Biochemist: What is the target, and where does the binder sit?

Structural biologist: It is a guanylate kinase-like domain-containing protein from Actinomycetota. The binder, a nanobody, sits on a mostly helical surface that mixes hydrophobic and charged side chains. Every structure and binding effect we discuss is computed, not measured.

Biochemist: The target sequence is: MKLLVIIGPSGSGKSAAMRELQARGRIAVTPSWTTRPRRADESEATVEHRFVDDAEFDRLLNEGFFLQTISLFGHRYGMPPVEQPSGGVIPTIMMRAPRLNLVDEHYPEHVVYQIEAPFEEARARILAAGGIAEDDIRVTGWKEERALGEQLADRVIKATGSGPRLIEIIERALSEDFGSERGSP

The starting nanobody is: QVQLVETGGGLVQAGGSLRLSCAASGNTKYIVTMGWFRQAPGKQRELVAAINIVGDTKYADSVKGRFTISRDNTKGSVYLQMNSLKPEDTAVYYCAASENLNSPENMDYWGRGTQVTVSS

Predicted complex (target, then binder):
Amino acid sequence: MKLLVIIGPSGSGKSAAMRELQARGRIAVTPSWTTRPRRADESEATVEHRFVDDAEFDRLLNEGFFLQTISLFGHRYGMPPVEQPSGGVIPTIMMRAPRLNLVDEHYPEHVVYQIEAPFEEARARILAAGGIAEDDIRVTGWKEERALGEQLADRVIKATGSGPRLIEIIERALSEDFGSERGSP
Amino acid sequence: QVQLVETGGGLVQAGGSLRLSCAASGNTKYIVTMGWFRQAPGKQRELVAAINIVGDTKYADSVKGRFTISRDNTKGSVYLQMNSLKPEDTAVYYCAASENLNSPENMDYWGRGTQVTVSS
């Protein structure tokens, strides 16, 4: 299995891009389960997370559903094993750059794309989301996360302009790394 | 598994200078921050200086203007240039490194330390 791993600091539009590529049948995103409350700006159709309460998380944990779990700022995150989709669909996860060691441990064949926007655009989007303060790690650690991801990623994709343009850029990269369309290796 | 090795400690007269070096080895690709801490006898270990992956620095007030932290991105090394040394700078100096974002005081890895002694 050749896994696609999407990283990048917050505010780049990567979740919307991944949702569109999944809707087109190009990728299949395995979400992380989290006890973090869904934010007002997060769609119920988000591909990045499945939001659960503590009881549901405990049930899944006790059943051995998760491959890995972490706690971050009072909330838990867990991800089940990634399974190969049918039909040449690219298995995909979204992750933070500091957590890429988990991918190296479990998925030796993978390609890492960092999707990033300019800092001030990203910062504006993060702060506009509501309930996110200037001292939130998504703001205060943004530049460090970008720099770490640039060192670790196989490709760095600059998210400028519109969502359709970002999709086009990602699709070209996928064609080069995974093949042009369904039925390619 | 990151290992940190300090060099450059020693005895120096007040007003003098020393340069500390720290070499990191092992799985260093996730290191975000490196820094120097010091501990004098009978005192708590304190942050002296830190530098992160983007070049931002932080200094203890007691060393500002006298000490300079720097890094060599190609070697994965961090350095502490200590000028205008005072007897109160006498301590064991520890190199430290972190994989945590925006956390210069929360270090994951520590060196064994090197003694710096400043005589009158």

Numbering sequentially along each chain, with no antibody scheme, is K29H+V54D predicted to improve on the start?

Structural biologist: No, it is a large step backward, with no reliable pose. In the start, the binder's K29, in CDR1, forms a salt bridge with target D104 and leans on L152, while V54, in CDR2, touches target K143. Histidine may weaken the bridge, and aspartate may be repelled by target E144, but the two effects can't be separated.

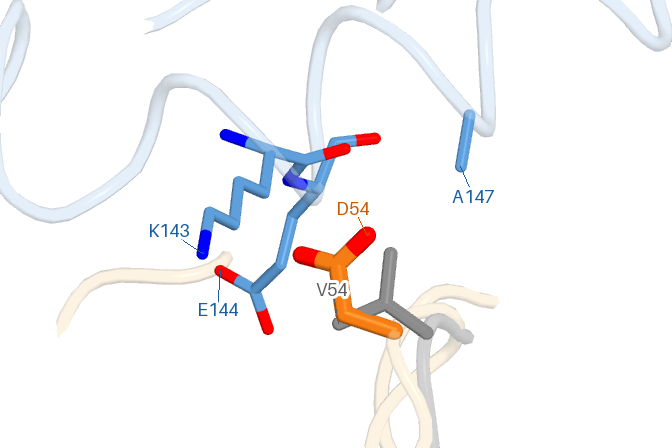
V54D near target K143, E144 and A147, laid onto the earlier pose, with the old side chain gray, the new one orange and target residues blue. Dashes in these pictures mark polar contacts in a single prediction; the text follows the consensus of the predictions, so the two can differ.

Biochemist: Does L101A impair predicted binding?

Structural biologist: Yes, severely. The binder's L101, in CDR3, nestles among target P98, I137, E144 and E145. Alanine probably leaves that space empty, and no dependable pose emerges.

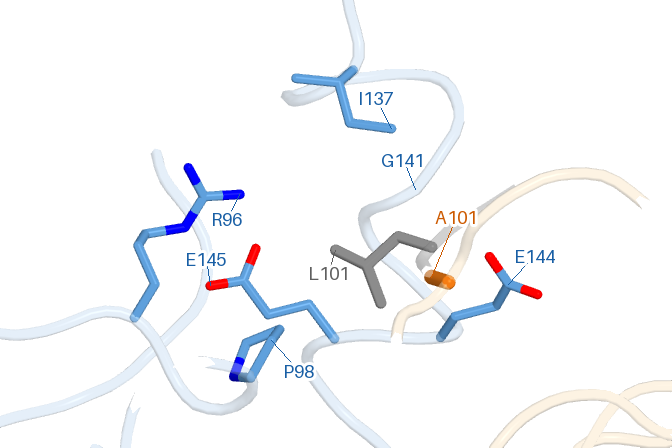
L101A laid onto the earlier pose, with target P98, I137, E144 and E145.

Biochemist: Describe how Y30A+N52R binds compared with the start.

Structural biologist: Far more weakly, by prediction, and its placement is uncertain. The binder's Y30, in CDR1, lies against target L100, N101 and L152 and hydrogen-bonds to D104 and the N101 backbone. Its N52, in CDR2, hydrogen-bonds to target E144. Losing the ring, crowding in an arginine, or both could be responsible.

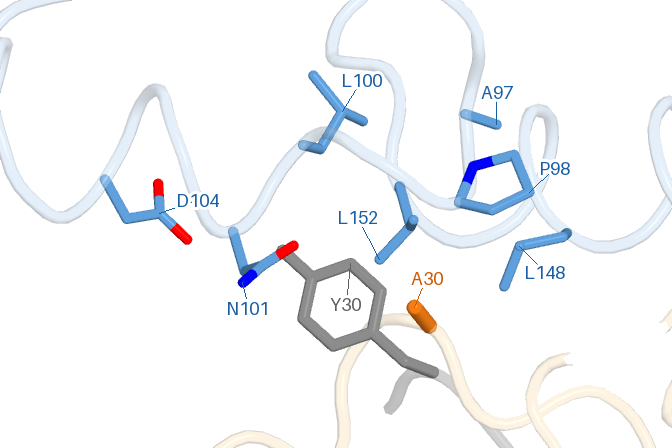
Y30A with target L100, N101, D104 and L152.

Biochemist: Is predicted binding impaired by Y30P?

Structural biologist: Yes, impaired. The nanobody adopts a different pose, with proline against target A147, L148 and Q151. Both of the tyrosine's hydrogen bonds are gone, which suggests it helps set the original orientation.

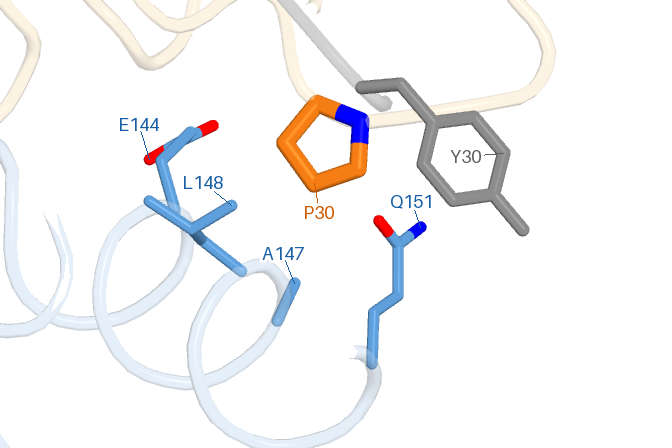
Y30P with target A147, L148 and Q151, the old binder laid onto the new pose.

Biochemist: Give me a call on V54A: keep, cut or indifferent?

Structural biologist: Keep; predicted binding improves, making this the best design so far. Alanine still touches target K143, and the binder's K29 gains a backbone hydrogen bond to target Q151. Perhaps the smaller side chain lets the nanobody settle differently against that helix.

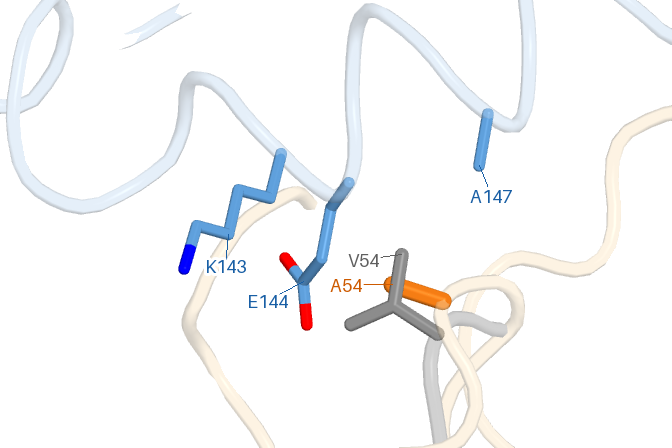
V54A with target K143, E144 and A147.

Biochemist: Is K29L+I53Y predicted to improve on the best design so far?

Structural biologist: No, it is much worse and yields no trustworthy pose. Leucine cannot form the salt bridge to target D104. The binder's I53, in CDR2, rests on target E144, A147 and L148, where tyrosine may be too bulky. Either replacement could be at fault.

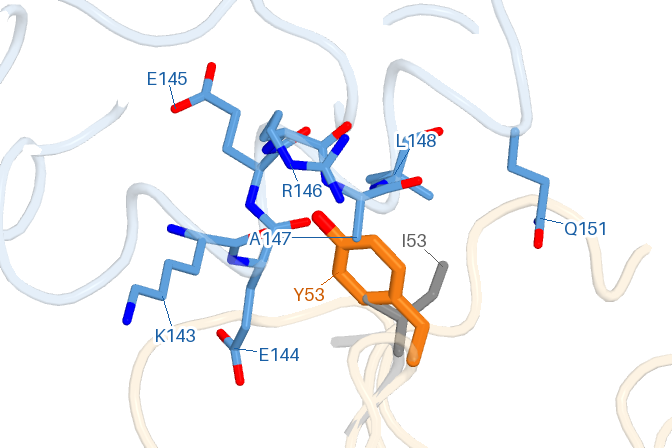
I53Y laid onto the earlier pose, with target E144, A147 and L148.

Biochemist: Does V32I impair predicted binding?

Structural biologist: No, it is left about the same. This CDR1 residue keeps its contact with target E144 and now reaches L148, and the binder's L101 picks up target I137. However, the backbone hydrogen bond to Q151 disappears. The gains and loss may cancel, and valine stays.

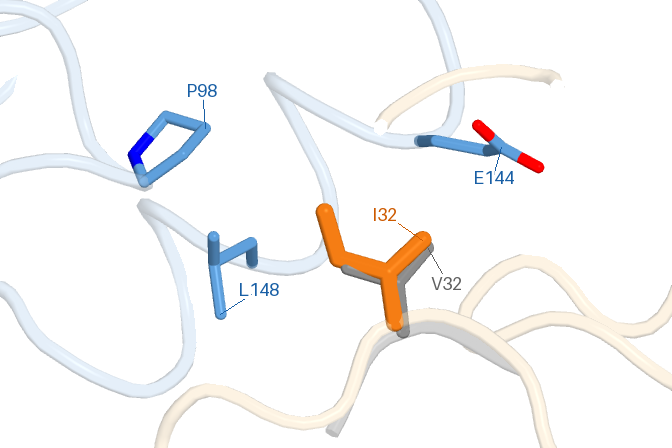
V32I with target P98, E144 and L148.

Biochemist: How does D56R bind compared with the best design so far?

Structural biologist: Much more weakly in the prediction. The binder's D56, in CDR2, has no lasting contact, whereas arginine forms a salt bridge with target E144 and a hydrogen bond to the T140 backbone. But the binder's V32 and I53 lose E144, although A54 gains it, and its N102, in CDR3, loses a hydrogen bond to T140. The new charge pair seems to disrupt more than it adds.

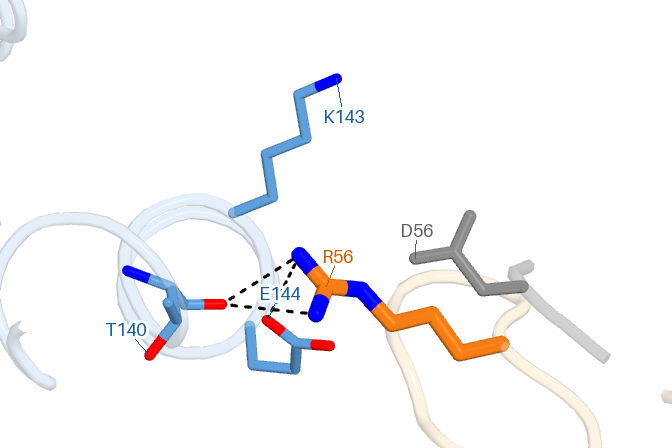
D56R with target T140, K143 and E144.

Biochemist: Is predicted binding impaired by Y30H+L101D?

Structural biologist: Yes, heavily, with no convincing pose. Histidine is shorter than tyrosine and may not reach target D104. Aspartate brings a negative charge to where leucine meets target E144 and E145. Both are plausible causes, and this round isolates neither.

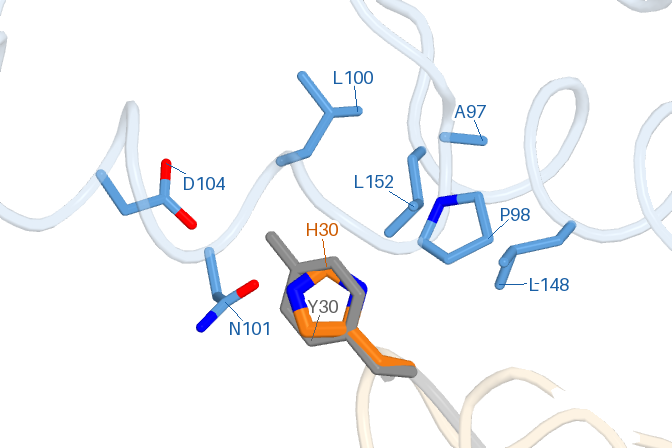
Y30H laid onto the earlier pose, with target L100, N101, D104 and L152.

Biochemist: Your call on N52S+N100K: keep, cut or indifferent?

Structural biologist: Keep; modelled binding improves, so both replacements join V54A in the best design so far. Serine still touches target E144, though without asparagine's hydrogen bond. The binder's residue 100, in CDR3, only grazes E144 before and after. Meanwhile its A54 gains contact with E144, and its L101 with target I137. A closer fit or lysine's attraction to this acidic patch might help, but neither replacement can be credited alone.

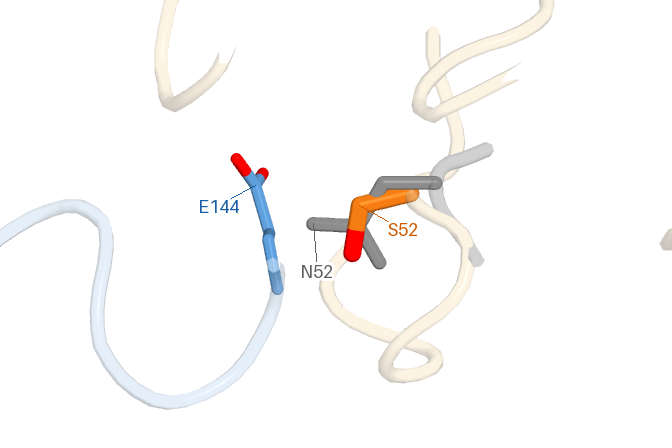
N52S with target E144.

Biochemist: Is L101V predicted to be an improvement on that design?

Structural biologist: No, a step backward. Valine touches target I137 and G141 but gives up P98, E144 and E145. Together with the alanine result, this suggests that the position needs leucine's reach as well as its hydrophobicity.

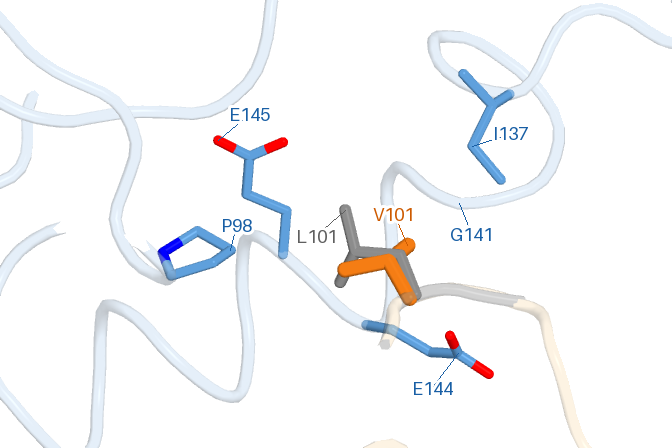
L101V with target P98, I137, G141, E144 and E145.

Biochemist: Does K29Y+L101M impair predicted binding?

Structural biologist: Yes, greatly. Tyrosine retains the backbone hydrogen bond to target Q151 but loses the D104 salt bridge and the L152 contact. Methionine holds target P98, E144 and E145 but misses I137. The binder's Y30 also loses its hydrogen bond to D104, and its A54 comes off E144. Both of the links to D104 are gone, which may matter, though methionine's share is unknown.

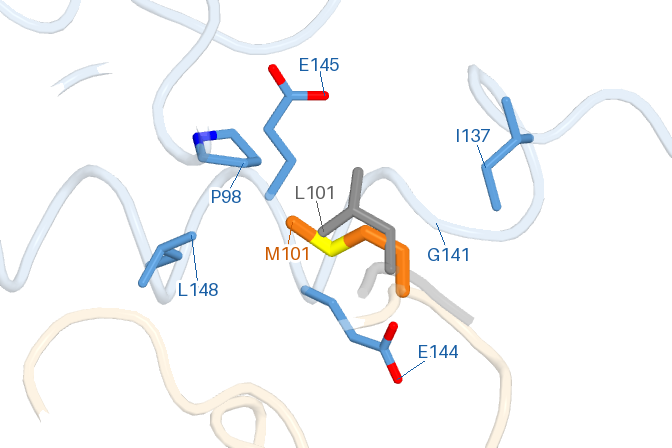
L101M with target P98, I137, E144 and E145.

Biochemist: Describe how L101Y+N102Y binds relative to the best design so far.

Structural biologist: It is expected to bind far more weakly. The binder's Y101 gains a hydrogen bond to target E145 but loses I137. Its Y102 touches I137 instead, giving up asparagine's hydrogen bond to T140 and the backbone one to E144. The binder's S52 gains a bond to E144, but its D56 comes close to that like charge. Two large rings may distort the fit of CDR3.

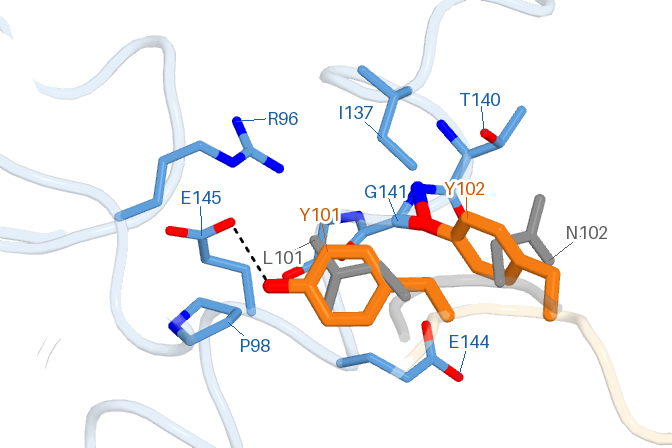
L101Y+N102Y with target P98, I137, T140, E144 and E145.

Biochemist: Is predicted binding impaired by V32L+S52P?

Structural biologist: Yes, sharply, and the pose becomes unreliable. The binder's V32 and S52 both lie against target E144. Leucine might crowd it, or proline might bend CDR2 out of shape; the pair doesn't tell us which.

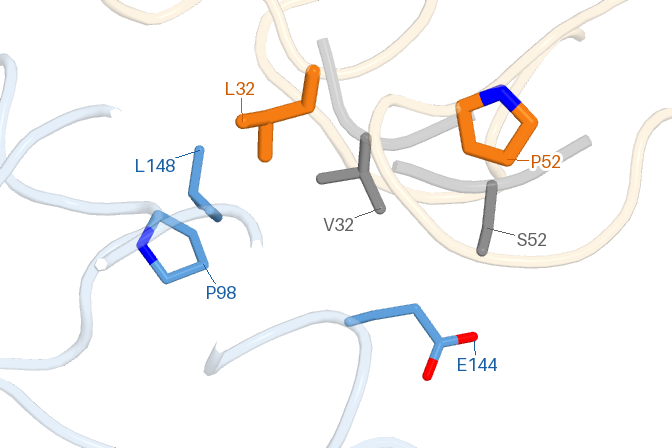
V32L+S52P with target P98, E144 and L148.

Biochemist: Keep, cut or indifferent on Y30L?

Structural biologist: Cut; computed binding is far worse. Leucine touches only target N101, losing L100, L152 and both hydrogen bonds, and the binder's K29 loses its backbone bond to Q151. Hydrophobicity alone seems insufficient here, where tyrosine offers both a broad ring and a hydroxyl.

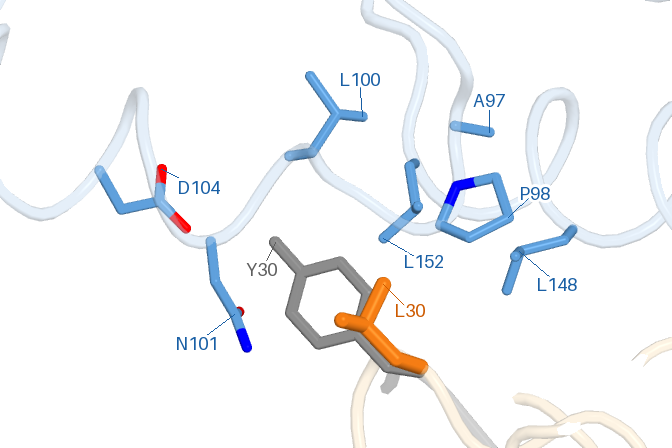
Y30L with target L100, N101, D104 and L152.

Biochemist: Is K29R+P104F predicted to improve on the best design so far?

Structural biologist: Yes, an improvement, and both are kept. Arginine preserves lysine's contacts with target D104, Q151 and L152. The binder's P104, in CDR3, has no steady contact, and phenylalanine merely brushes target E144. These contacts don't explain the gain or show which replacement provides it.

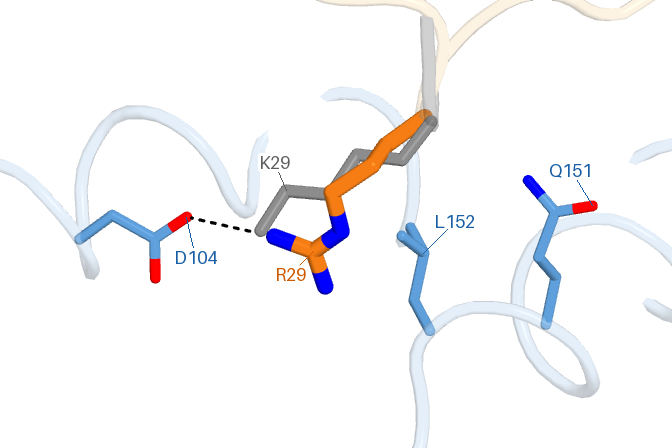
K29R with target D104, Q151 and L152.

Biochemist: Which design is best overall?

Structural biologist: The one carrying K29R+N52S+V54A+N100K+P104F. It is predicted to bind far better than the start, with moderate confidence in its interface.

Its sequence is: QVQLVETGGGLVQAGGSLRLSCAASGNTRYIVTMGWFRQAPGKQRELVAAISIAGDTKYADSVKGRFTISRDNTKGSVYLQMNSLKPEDTAVYYCAASEKLNSFENMDYWGRGTQVTVSS

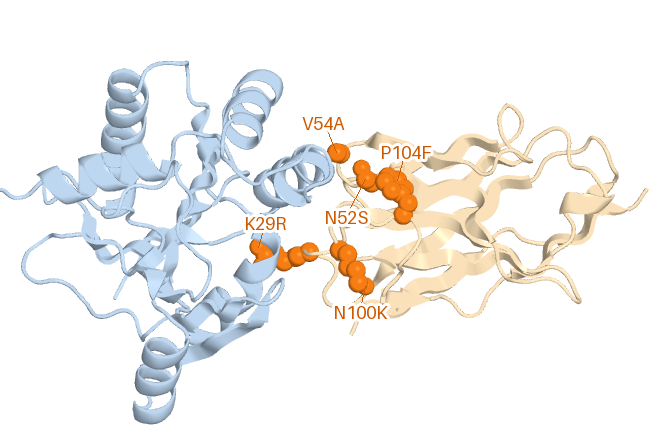
The final complex, with the target pale blue, the binder pale orange and the side chains that differ from the start as orange spheres.

Biochemist: What does this target want from a binder?

Structural biologist: The predictions favor two anchors: tyrosine at binder position 30, against target L100, N101, D104 and L152, and leucine at binder position 101, among target P98, I137, E144 and E145. They also appear to favor a long positive side chain at binder position 29, paired with target D104, though that position never changes alone.

Around target E144, the favored binder side chains are modest: valine or isoleucine at 32, serine at 52, isoleucine at 53, alanine at 54, and asparagine at 102 to hydrogen-bond with target T140. The binder's K100 and F104 belong to the best design, but their individual worth is unknown.

The predictions argue against shrinking either anchor, or adding a salt bridge from binder position 56 at the cost of existing contacts. More tentatively, since the evidence comes from paired replacements, they disfavor acids, proline or bulky rings at the binder positions pressed against target E144.